Engineer: A tyrosine on the target, touched by both helices of a 67-residue minibinder, marks this site on the bifunctional protein FolD 2 from Bordetella pertussis.

The target sequence is: MKAKVIDGSRASARIREQLKERVACLRARNIRPGLAVLLVGEDPASQVYVRNKVAACEQVGIHSVTERYPSAWTENQLLDRIASLHGDPAINGILVQLPLPPHMSAHRVIEAISPLKDVDGFHISNAGLLMTGKPQFQPCTPYGVMKLLESEGVSLRGAEAVIVGASNIVGKPMAMLLLAAGATVTICNSKTRDLAGQARRADVLIVAAGRAGIVDGSMIKPGAVVIDVGINRSPDGRLCGDVDYGSAAKVAGAITPVPGGVGPMTIAMLLANTVEAAERSAI

The starting binder is: SWFSEKALAKVKSKGKAIAKYFENGGDPNFVYDPDSDSDSDSDSDSDSDLSEEDQEAERYALYQAGV

Structure prediction before any mutation:
């Protein structure tokens, strides 16, 4: 049996169309969601990512403000600008494009963003709210994964969910979201004995370990839903995930590709978080 | 700094491939040729040797990219 392809590009497009409608409703009330995107330095890849985010904002009607600062800026200059954006009623979300230069503490910068404007969902306060079941901003990647599972009609209540990778940005938030949805959750890491045995139990397998091919078809329960969060370069020069797609697709019931699976959903959820922040401010 | 020199090098290396993917219209079959960039890109030798802290930093940057 060959796995259904979970098309994240198509799913993200549907979410963007829904967001257009929500933005139009807000704009009819003279409220325009606003996103500030802060870029330090001249990293070419970061400029592409920011351009893509600006284009995504334009597509759904979100006002975006891109600010570009020289690499020579001090951390305190960036922190001061962030603080001034907290009081700007036109700005509902603040995003700092990573990576930052070595002389700036990304941790300190992320923690300086108001939890109420933390649309990436990186702030420790939002991690705490998520863990306790009342999330304010869900981190965009795990949020996007939950939306993909919903769009596939996956029943999570009582499902065996296995997460390969225990990062603060994916693995841990995924565990909390799946637990809240009623799944039985197992989190694996580099210390896990018999990773294949743990992965094989999964009805829903989330792979976010950062290692190409760490999961293959022999490690997958027949019919499982496989979500590949990884981003790697394969030996043939293509972008690939953490799952060996070829072998996994012969066993899984449904599987995300890389690229075009989780990644497009991450951008859609950034927009969703920004719109949600604007909707909260309208109350 | 959260981004060590090693983590930053990994992020920039993967970032080159990701940026080229987007600039080529987001074609999932696009093949990144590091030789075409002429940069010293030898990350095949240093793959997965980052500490857990460095890997965490890399993940924040890469997932922000939305690939």
């Amino acid at each position: 049996m060959k796995a259904k392809v979970i098309d994240g590009s198509r799913a993200s497009a549907r979410i963007r169309e829904q967001l257009k409608e929500r933005v139009a409703c807000l704009r009819a009330r003279n409220i325009r969601p606003g996103l500030a995107v802060l870029l330090v330095g001249e990293d070419p890849a970061s400029q592409v990512y920011v351009r893509n985010k600006v284009a995504a904002c334009e597509q759904v009607g979100i006002h975006s403000v891109t600010e570009r600062y020289p690499s020579a800026w001090t951390e305190n200059q960036l922190l001061d600008r962030i603080a001034s954006l907290h009081g700007d009623p036109a700005i509902n979300g603040i995003l700092v494009q990573l990576p930052l230069p070595p002389h700036m503490s990304a941790h300190r910068v992320i923690e300086a963003i108001s939890p109420l404007k933390d649309v990436d969902g990186f702030h420790i306060s939002n991690a705490g709210l998520l863990m306790t079941g009342k999330p304010q901003f869900q981190p965009c990647t795990p949020y996007g994964v939950m939306k993909l599972l919903e769009s596939e009609g996956v029943s999570l209540r009582g499902a065996e969910a296995v997460i390969v990778g225990a990062s603060n940005i994916v693995g841990k938030p995924m565990a909390m979201l799946l637990l809240a949805a009623g799944a039985t959750v197992t989190i694996c890491n580099s210390k896990t004995r018999d990773l294949a045995g743990q992965a094989r139990r999964a009805d829903v397998l989330i792979v976010a370990a950062g290692r190409a091919g760490i999961v293959d078809g022999s490690m997958i329960k027949p019919g499982a839903v496989v979500i590949d969060v990884g981003i790697n370069r394969s030996p043939d020069g293509r972008l690939c995930g953490d799952v060996d797609y070829g072998s996994a697709a012969k066993v899984a019931g449904a599987i995300t590709p890389v690229p075009g699976g989780v990644g497009p959903m991450t951008i859609a959820m950034l927009l969703a978080n920004t719109v949600e922040a604007a909707e909260r401010s309208a109350i | 700094s959260w981004f060590s020199e090693k983590a930053l090098a990994k992020v920039k290396s993967k970032g080159k491939a990701i940026a080229k993917y987007f600039e080529n219209g987001g074609d999932p079959n696009f093949v990144y040729d590091p030789d075409s960039d002429s940069d010293s890109d030898s990350d095949s030798d240093s793959d997965s040797d980052l500490s857990e802290e460095d890997q965490e930093a890399e993940r924040y940057a890469l997932y922000q990219a939305g690939v």

Analyst: That is the target's Tyr49. Every structure and every verdict on binding here is computed, not measured.

Engineer: The binder's Glu52, in its second helix, forms a salt bridge with the target's Lys191. What does E52D do?

Analyst: The design ranks about the same, so the start remains the working design. The shorter aspartate keeps the charge but has no lasting contact with the target, which suggests the bridge contributes little.

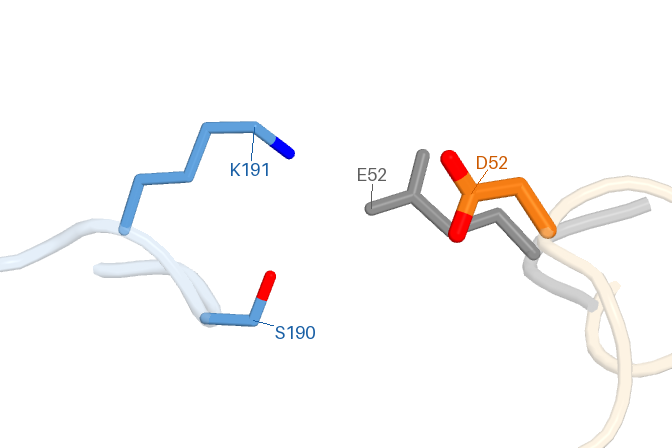
E52D beside the target's Ser190 and Lys191, with the old side chain in gray, the new one in orange and target residues in blue. Dashes in these pictures mark polar contacts in a single prediction; the text goes by what most predictions agree on, which may be fewer bonds.

Engineer: What about F22I with G66T? Phe22, in the binder's first helix, rests against the target's Val48 and Tyr49, while Gly66, in its tail, grazes the target's Gly263, Pro264 and Ile267.

Analyst: That pair ranks far lower. The binder cannot be placed reliably, so there are no new contacts to read. Losing the aromatic ring or crowding the tail could each be responsible.

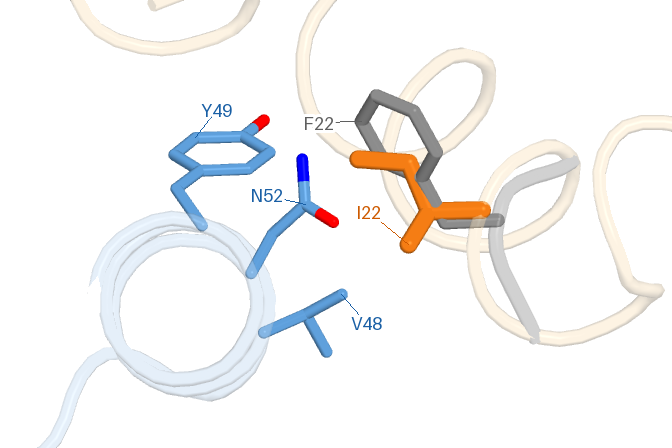
F22I with the target's Val48, Tyr49 and Asn52.

Engineer: Take I18S with Q64T. The binder's Ile18 touches the target's Tyr49, Ile231 and Leu239. Its Gln64 hydrogen-bonds to the target's Lys53, Gln97, Asp120 and the backbone of Val96 and Leu98, and lies against Leu98 and Phe122.

Analyst: It ranks far below the working design. Ser18 retains only Tyr49, and Thr64 keeps just its backbone bond to Lys53 and the contact with Phe122. Threonine is probably too short for glutamine's polar network, and serine gives up hydrophobic surface, but their shares cannot be separated.

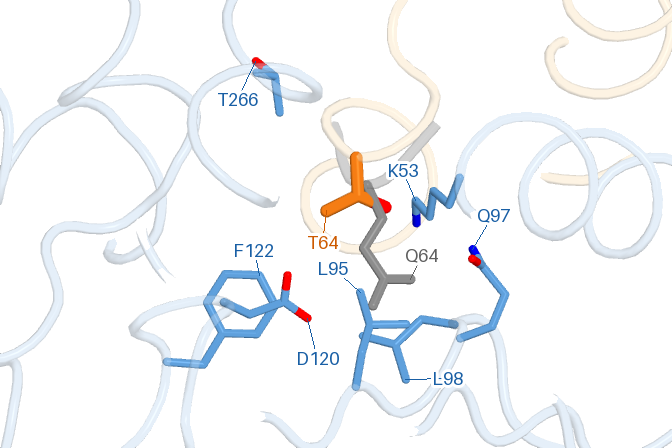
Q64T among the target's Lys53, Leu95, Gln97, Leu98, Asp120, Phe122 and Thr266.

Engineer: And Y32F with G66Q? The binder's loop residue Tyr32 leans on the target's Arg233 and bonds backbone to backbone with Gly237. Gly66 is the tail glycine near the target's Pro264.

Analyst: Again the ranking is far lower, with no trustworthy placement. Phenylalanine preserves the ring and the backbone, so I suspect the larger residue at 66, though the missing hydroxyl may matter.

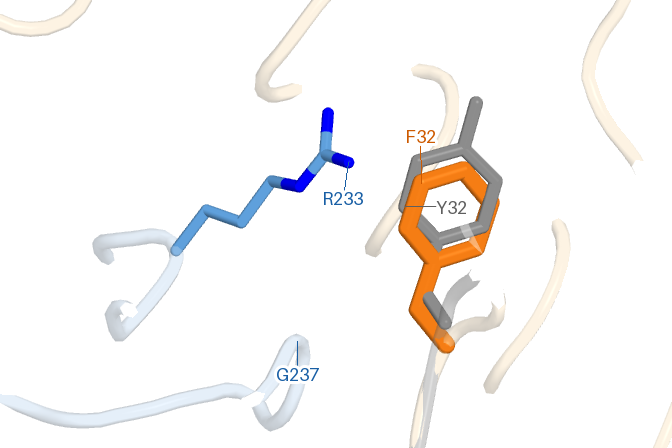
Y32F with the target's Arg233 and Gly237.

Engineer: How does G15Y with G66R fare? Gly15, in the binder's first helix, brushes the target's Ala45 and Tyr49, and Gly66 has its light contact around the target's Pro264.

Analyst: This design also ranks far lower, and its position on the target is uncertain. A glycine with little contact may mark a tight gap, and either large side chain could overfill one.

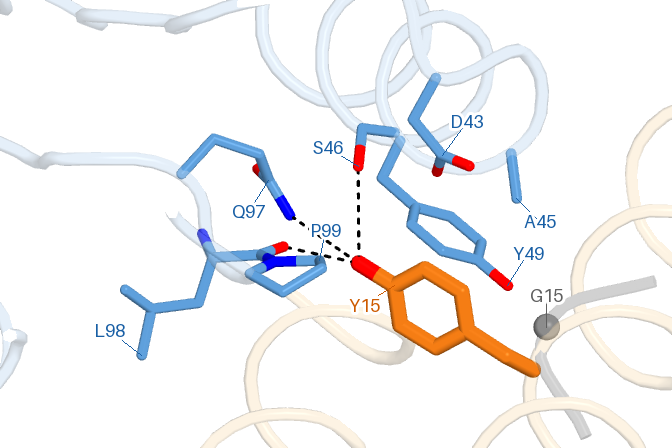
G15Y with nearby target residues, including Ala45, Tyr49, Gln97 and Pro99.

Engineer: Consider A19N with E56H. The binder's Ala19 sits against the target's Ala45 and Val48. Its Glu56, in the second helix, meets the target's loop at Ser167 and Asn168, hydrogen-bonding to the Asn168 backbone.

Analyst: Together they rank lower. Both new residues keep those neighbours, but His56 lacks the hydrogen bond, and the binder's Glu23 leaves Val48. A carboxylate may suit that loop's backbone better than histidine does, though Asn19 could share the cost.

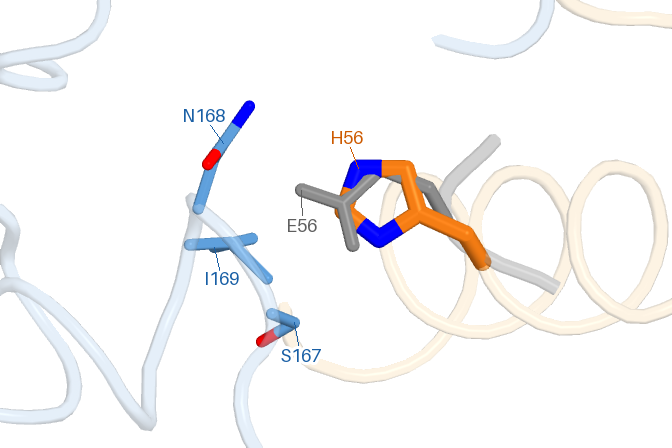
E56H with the target's Ser167, Asn168 and Ile169.

Engineer: What happens with K14M and A17M, both in the first helix? Lys14 hydrogen-bonds to the backbone of the target's Ile231, and Ala17 touches the target's Arg233.

Analyst: The result ranks higher and becomes the working design. Met14 trades the bond for contact with the target's Ile231, Asn232 and Arg233, while Met17 spans Arg233, Arg238 and Leu239. The binder's Asn29 gains a backbone bond to Arg238, although its Ile18 loses Leu239. Flexible, nonpolar methionines plausibly suit these aliphatic residues and arginine stems, but neither replacement can be credited alone.

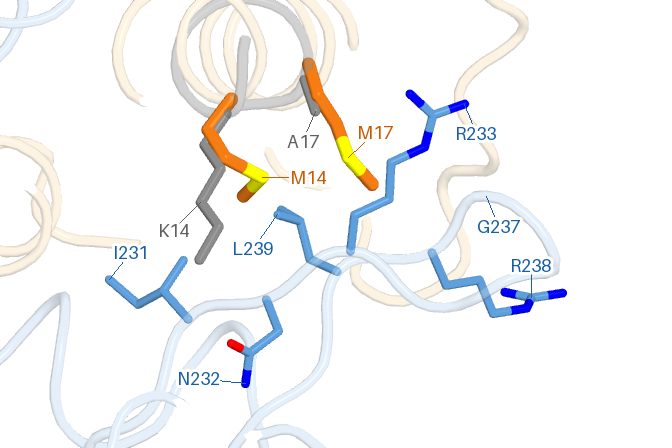
K14M and A17M with the target's Ile231, Asn232, Arg233, Gly237, Arg238 and Leu239.

Engineer: With those methionines in place, what about A57G? Ala57, in the binder's second helix, has no persistent target contact.

Analyst: It ranks higher, so the working design takes on Gly57 too. The glycine makes no steady contact either. Elsewhere, the binder's Trp2 reaches the target's Leu98, its Glu56 adds a bond to the target's Ile169 backbone, and its Tyr60 leaves the target's Ile110. The helix may settle differently, but local contacts do not explain the gain.

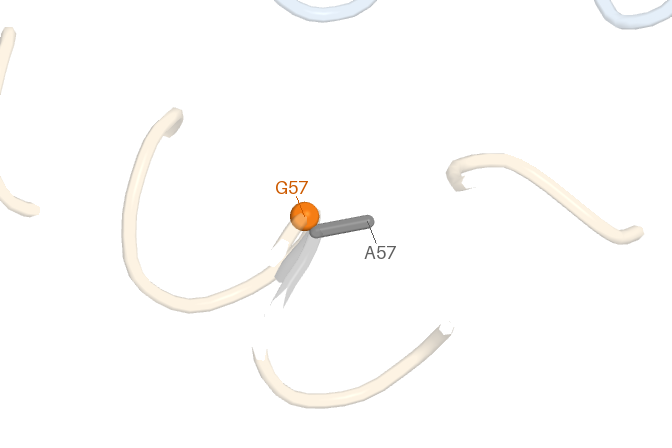
A57G, with no target residue close enough to be drawn.

Engineer: Lys12, in the binder's first helix, also lacks a regular partner. How does K12R compare?

Analyst: The ranking is essentially unchanged, and Lys12 stays. Arginine only skims the target's Asp43, apparently too lightly for the opposite charges to help.

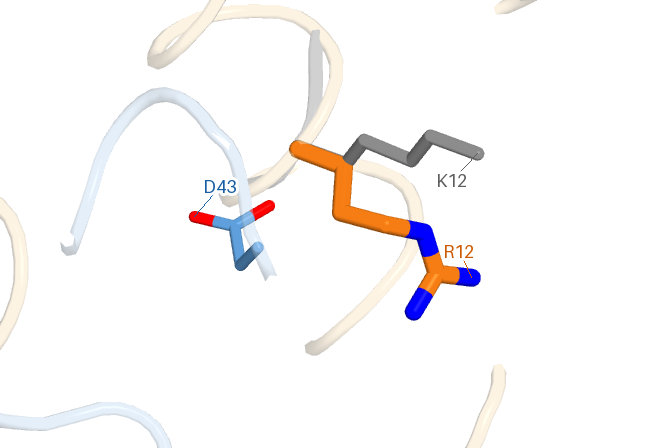
K12R near the target's Asp43.

Engineer: Then V11A with A65T? The binder's Val11 rests on the target's Pro99, and its Ala65, ending the second helix, rests on Tyr49.

Analyst: That combination ranks lower. Ala11 hardly reaches Pro99, while Thr65 still meets Tyr49. Lost hydrophobic contact could explain it, as could a branched threonine fitting the helix poorly. A new salt bridge from the binder's Asp45 to the target's Arg233 does not make up the difference.

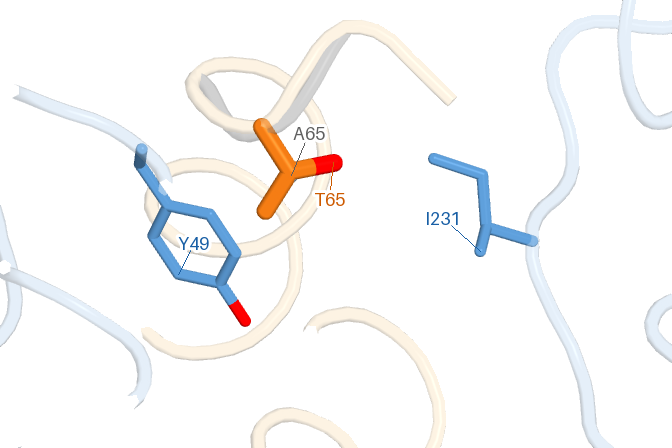
A65T with the target's Tyr49 and Ile231.

Engineer: What of E56A with L62V? The binder's Glu56 now lies along the target's Ser167 to Ile169, bonding to the Asn168 and Ile169 backbone. Leu62, in the same helix, just reaches the target's Ile231.

Analyst: The design ranks lower. Val62 makes fuller contact with Ile231, but Ala56 loses the hydrogen bonds and only brushes Ile169. As with histidine, losing those bonds is a likely cause, though it is not isolated.

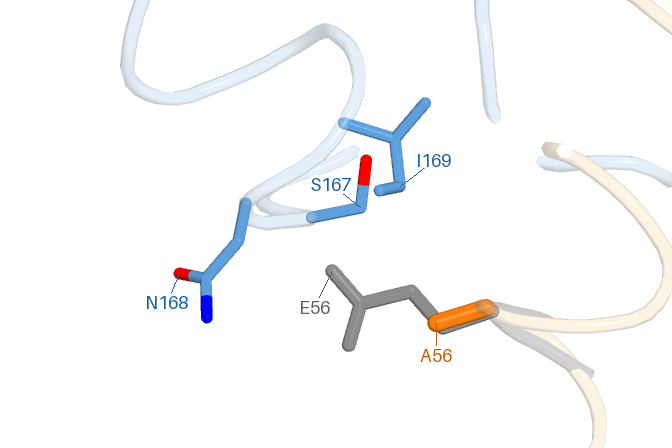
E56A with the target's Ser167, Asn168 and Ile169.

Engineer: And A65G alone, at the alanine that touches the target's Tyr49?

Analyst: Glycine ranks lower here, retaining only faint contact with Tyr49. The alanine methyl probably both covers part of the ring and steadies the helix. With the threonine design, this suggests that a small, helix-friendly side chain fits best.

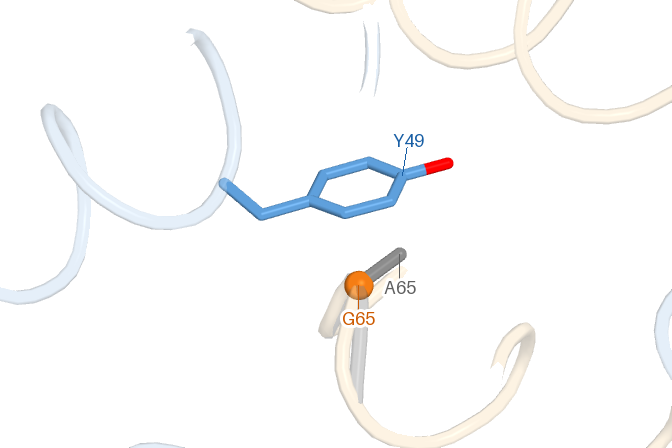
A65G beside the target's Tyr49.

Engineer: How about S1E with A19S? The binder's Ser1 has no stable contact, and its Ala19 lies against the target's Ala45 and Val48.

Analyst: They rank about level with the working design and are not carried forward. Glu1 touches and hydrogen-bonds to the target's Ser105, while Ser19 has only slight contact with Ala45 and Val48. A gain and a loss may cancel, or both may be unimportant.

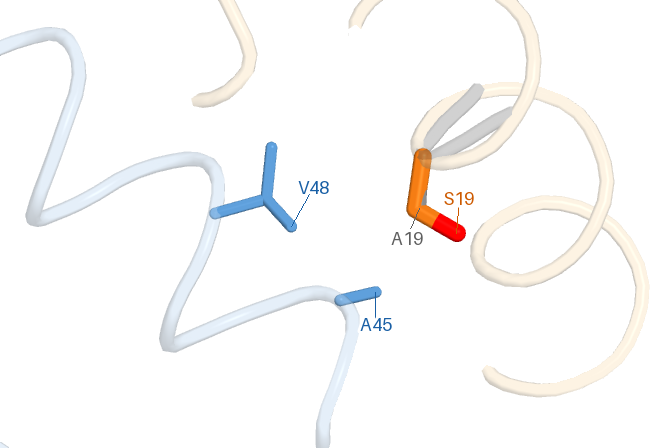
A19S with the target's Ala45 and Val48.

Engineer: What does A19Y with G66S give? These replace that same alanine and the tail glycine beside the target's Gly263, Pro264 and Ile267.

Analyst: A design that ranks far lower. Tyr19 adds the target's Pro44 to its neighbours, and Ser66 stays in light contact, now also with the target's Thr266. The binder's Glu56 loses Ser167 and its bond to the Asn168 backbone. Every design so far that replaces Gly66 falls sharply, suggesting a need for glycine's size or flexibility, but each carries another replacement, and here the bulky tyrosine may contribute.

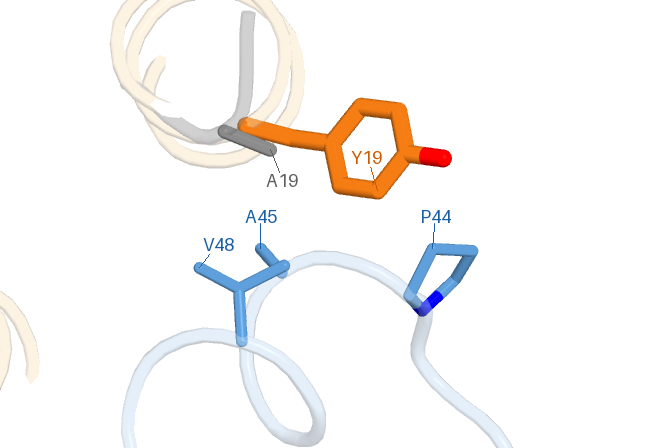
A19Y with the target's Pro44, Ala45 and Val48.

Engineer: And F3L with E56D? Phe3, in the binder's opening loop, covers the target's Leu98, Pro99 and Ala106, while Glu56 bonds to the backbone of the target's Asn168 and Ile169.

Analyst: This pair ranks lower. Leu3 keeps only Pro99. Asp56 bonds to Asn168 and touches Ile169, but the bonds to their backbone are gone. Charge alone may be insufficient without glutamate's reach, although the smaller hydrophobic contact at position 3 could also account for the drop.

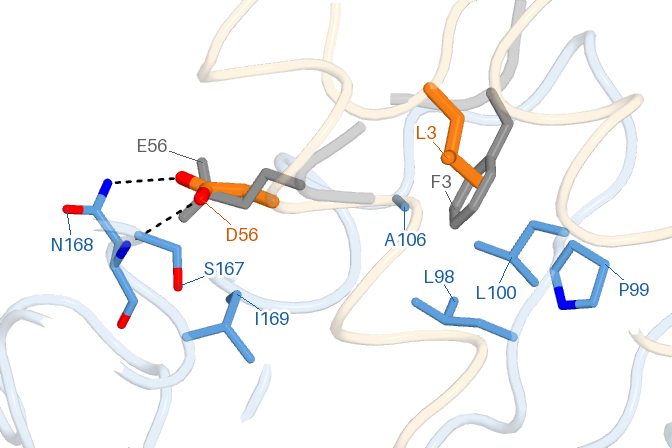
F3L and E56D with target residues including Leu98, Pro99, Ala106, Ser167, Asn168 and Ile169.

Engineer: Which design comes out best overall?

Analyst: The one carrying K14M, A17M and A57G. It ranks far higher than the start, and its interface is predicted with confidence.

Its sequence is: SWFSEKALAKVKSMGKMIAKYFENGGDPNFVYDPDSDSDSDSDSDSDSDLSEEDQEGERYALYQAGV

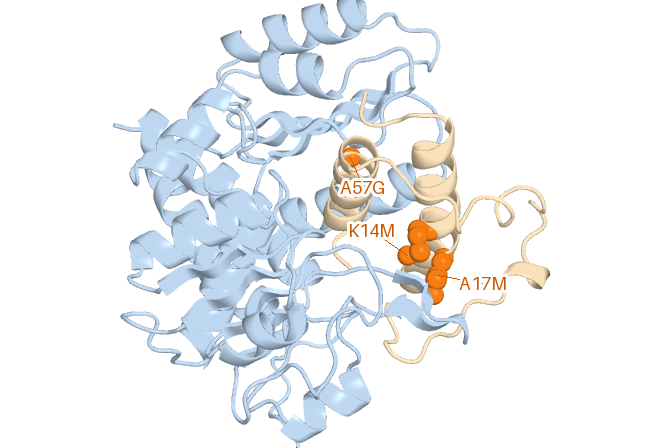
The whole final complex, with the target in pale blue, the binder in pale orange and the replacements K14M, A17M and A57G as orange spheres.

Engineer: So what does this target want from a binder?

Analyst: The predictions favor hydrophobic contact around well-placed hydrogen bonds. In the binder's first helix, that means methionines at 14 and 17, as a pair, over the target's Ile231 to Leu239 region, with Ile18 and Phe22 against Tyr49. The binder's aromatic Trp2, Phe3 and Tyr60 cover the target's Leu98, and its Tyr63 meets the target's Ile169, Val170, Val229 and Ile231, though the case for these rests mostly on modelled contacts.

In the second helix, the predictions favor long polar side chains: Gln64 reaching the target's Gln97 and Asp120, and Glu56 reaching the backbone of its Asn168 and Ile169. Single replacements support glycine at 57 and alanine at 65. They show no gain from arginine at 12 and little reliance on the salt bridge at 52.

On the evidence of paired replacements, the changes to avoid for predicted binding are shortening 56 or 64, trimming the hydrophobic contacts, adding bulk at 15 or 19 and, most consistently, giving position 66 a side chain.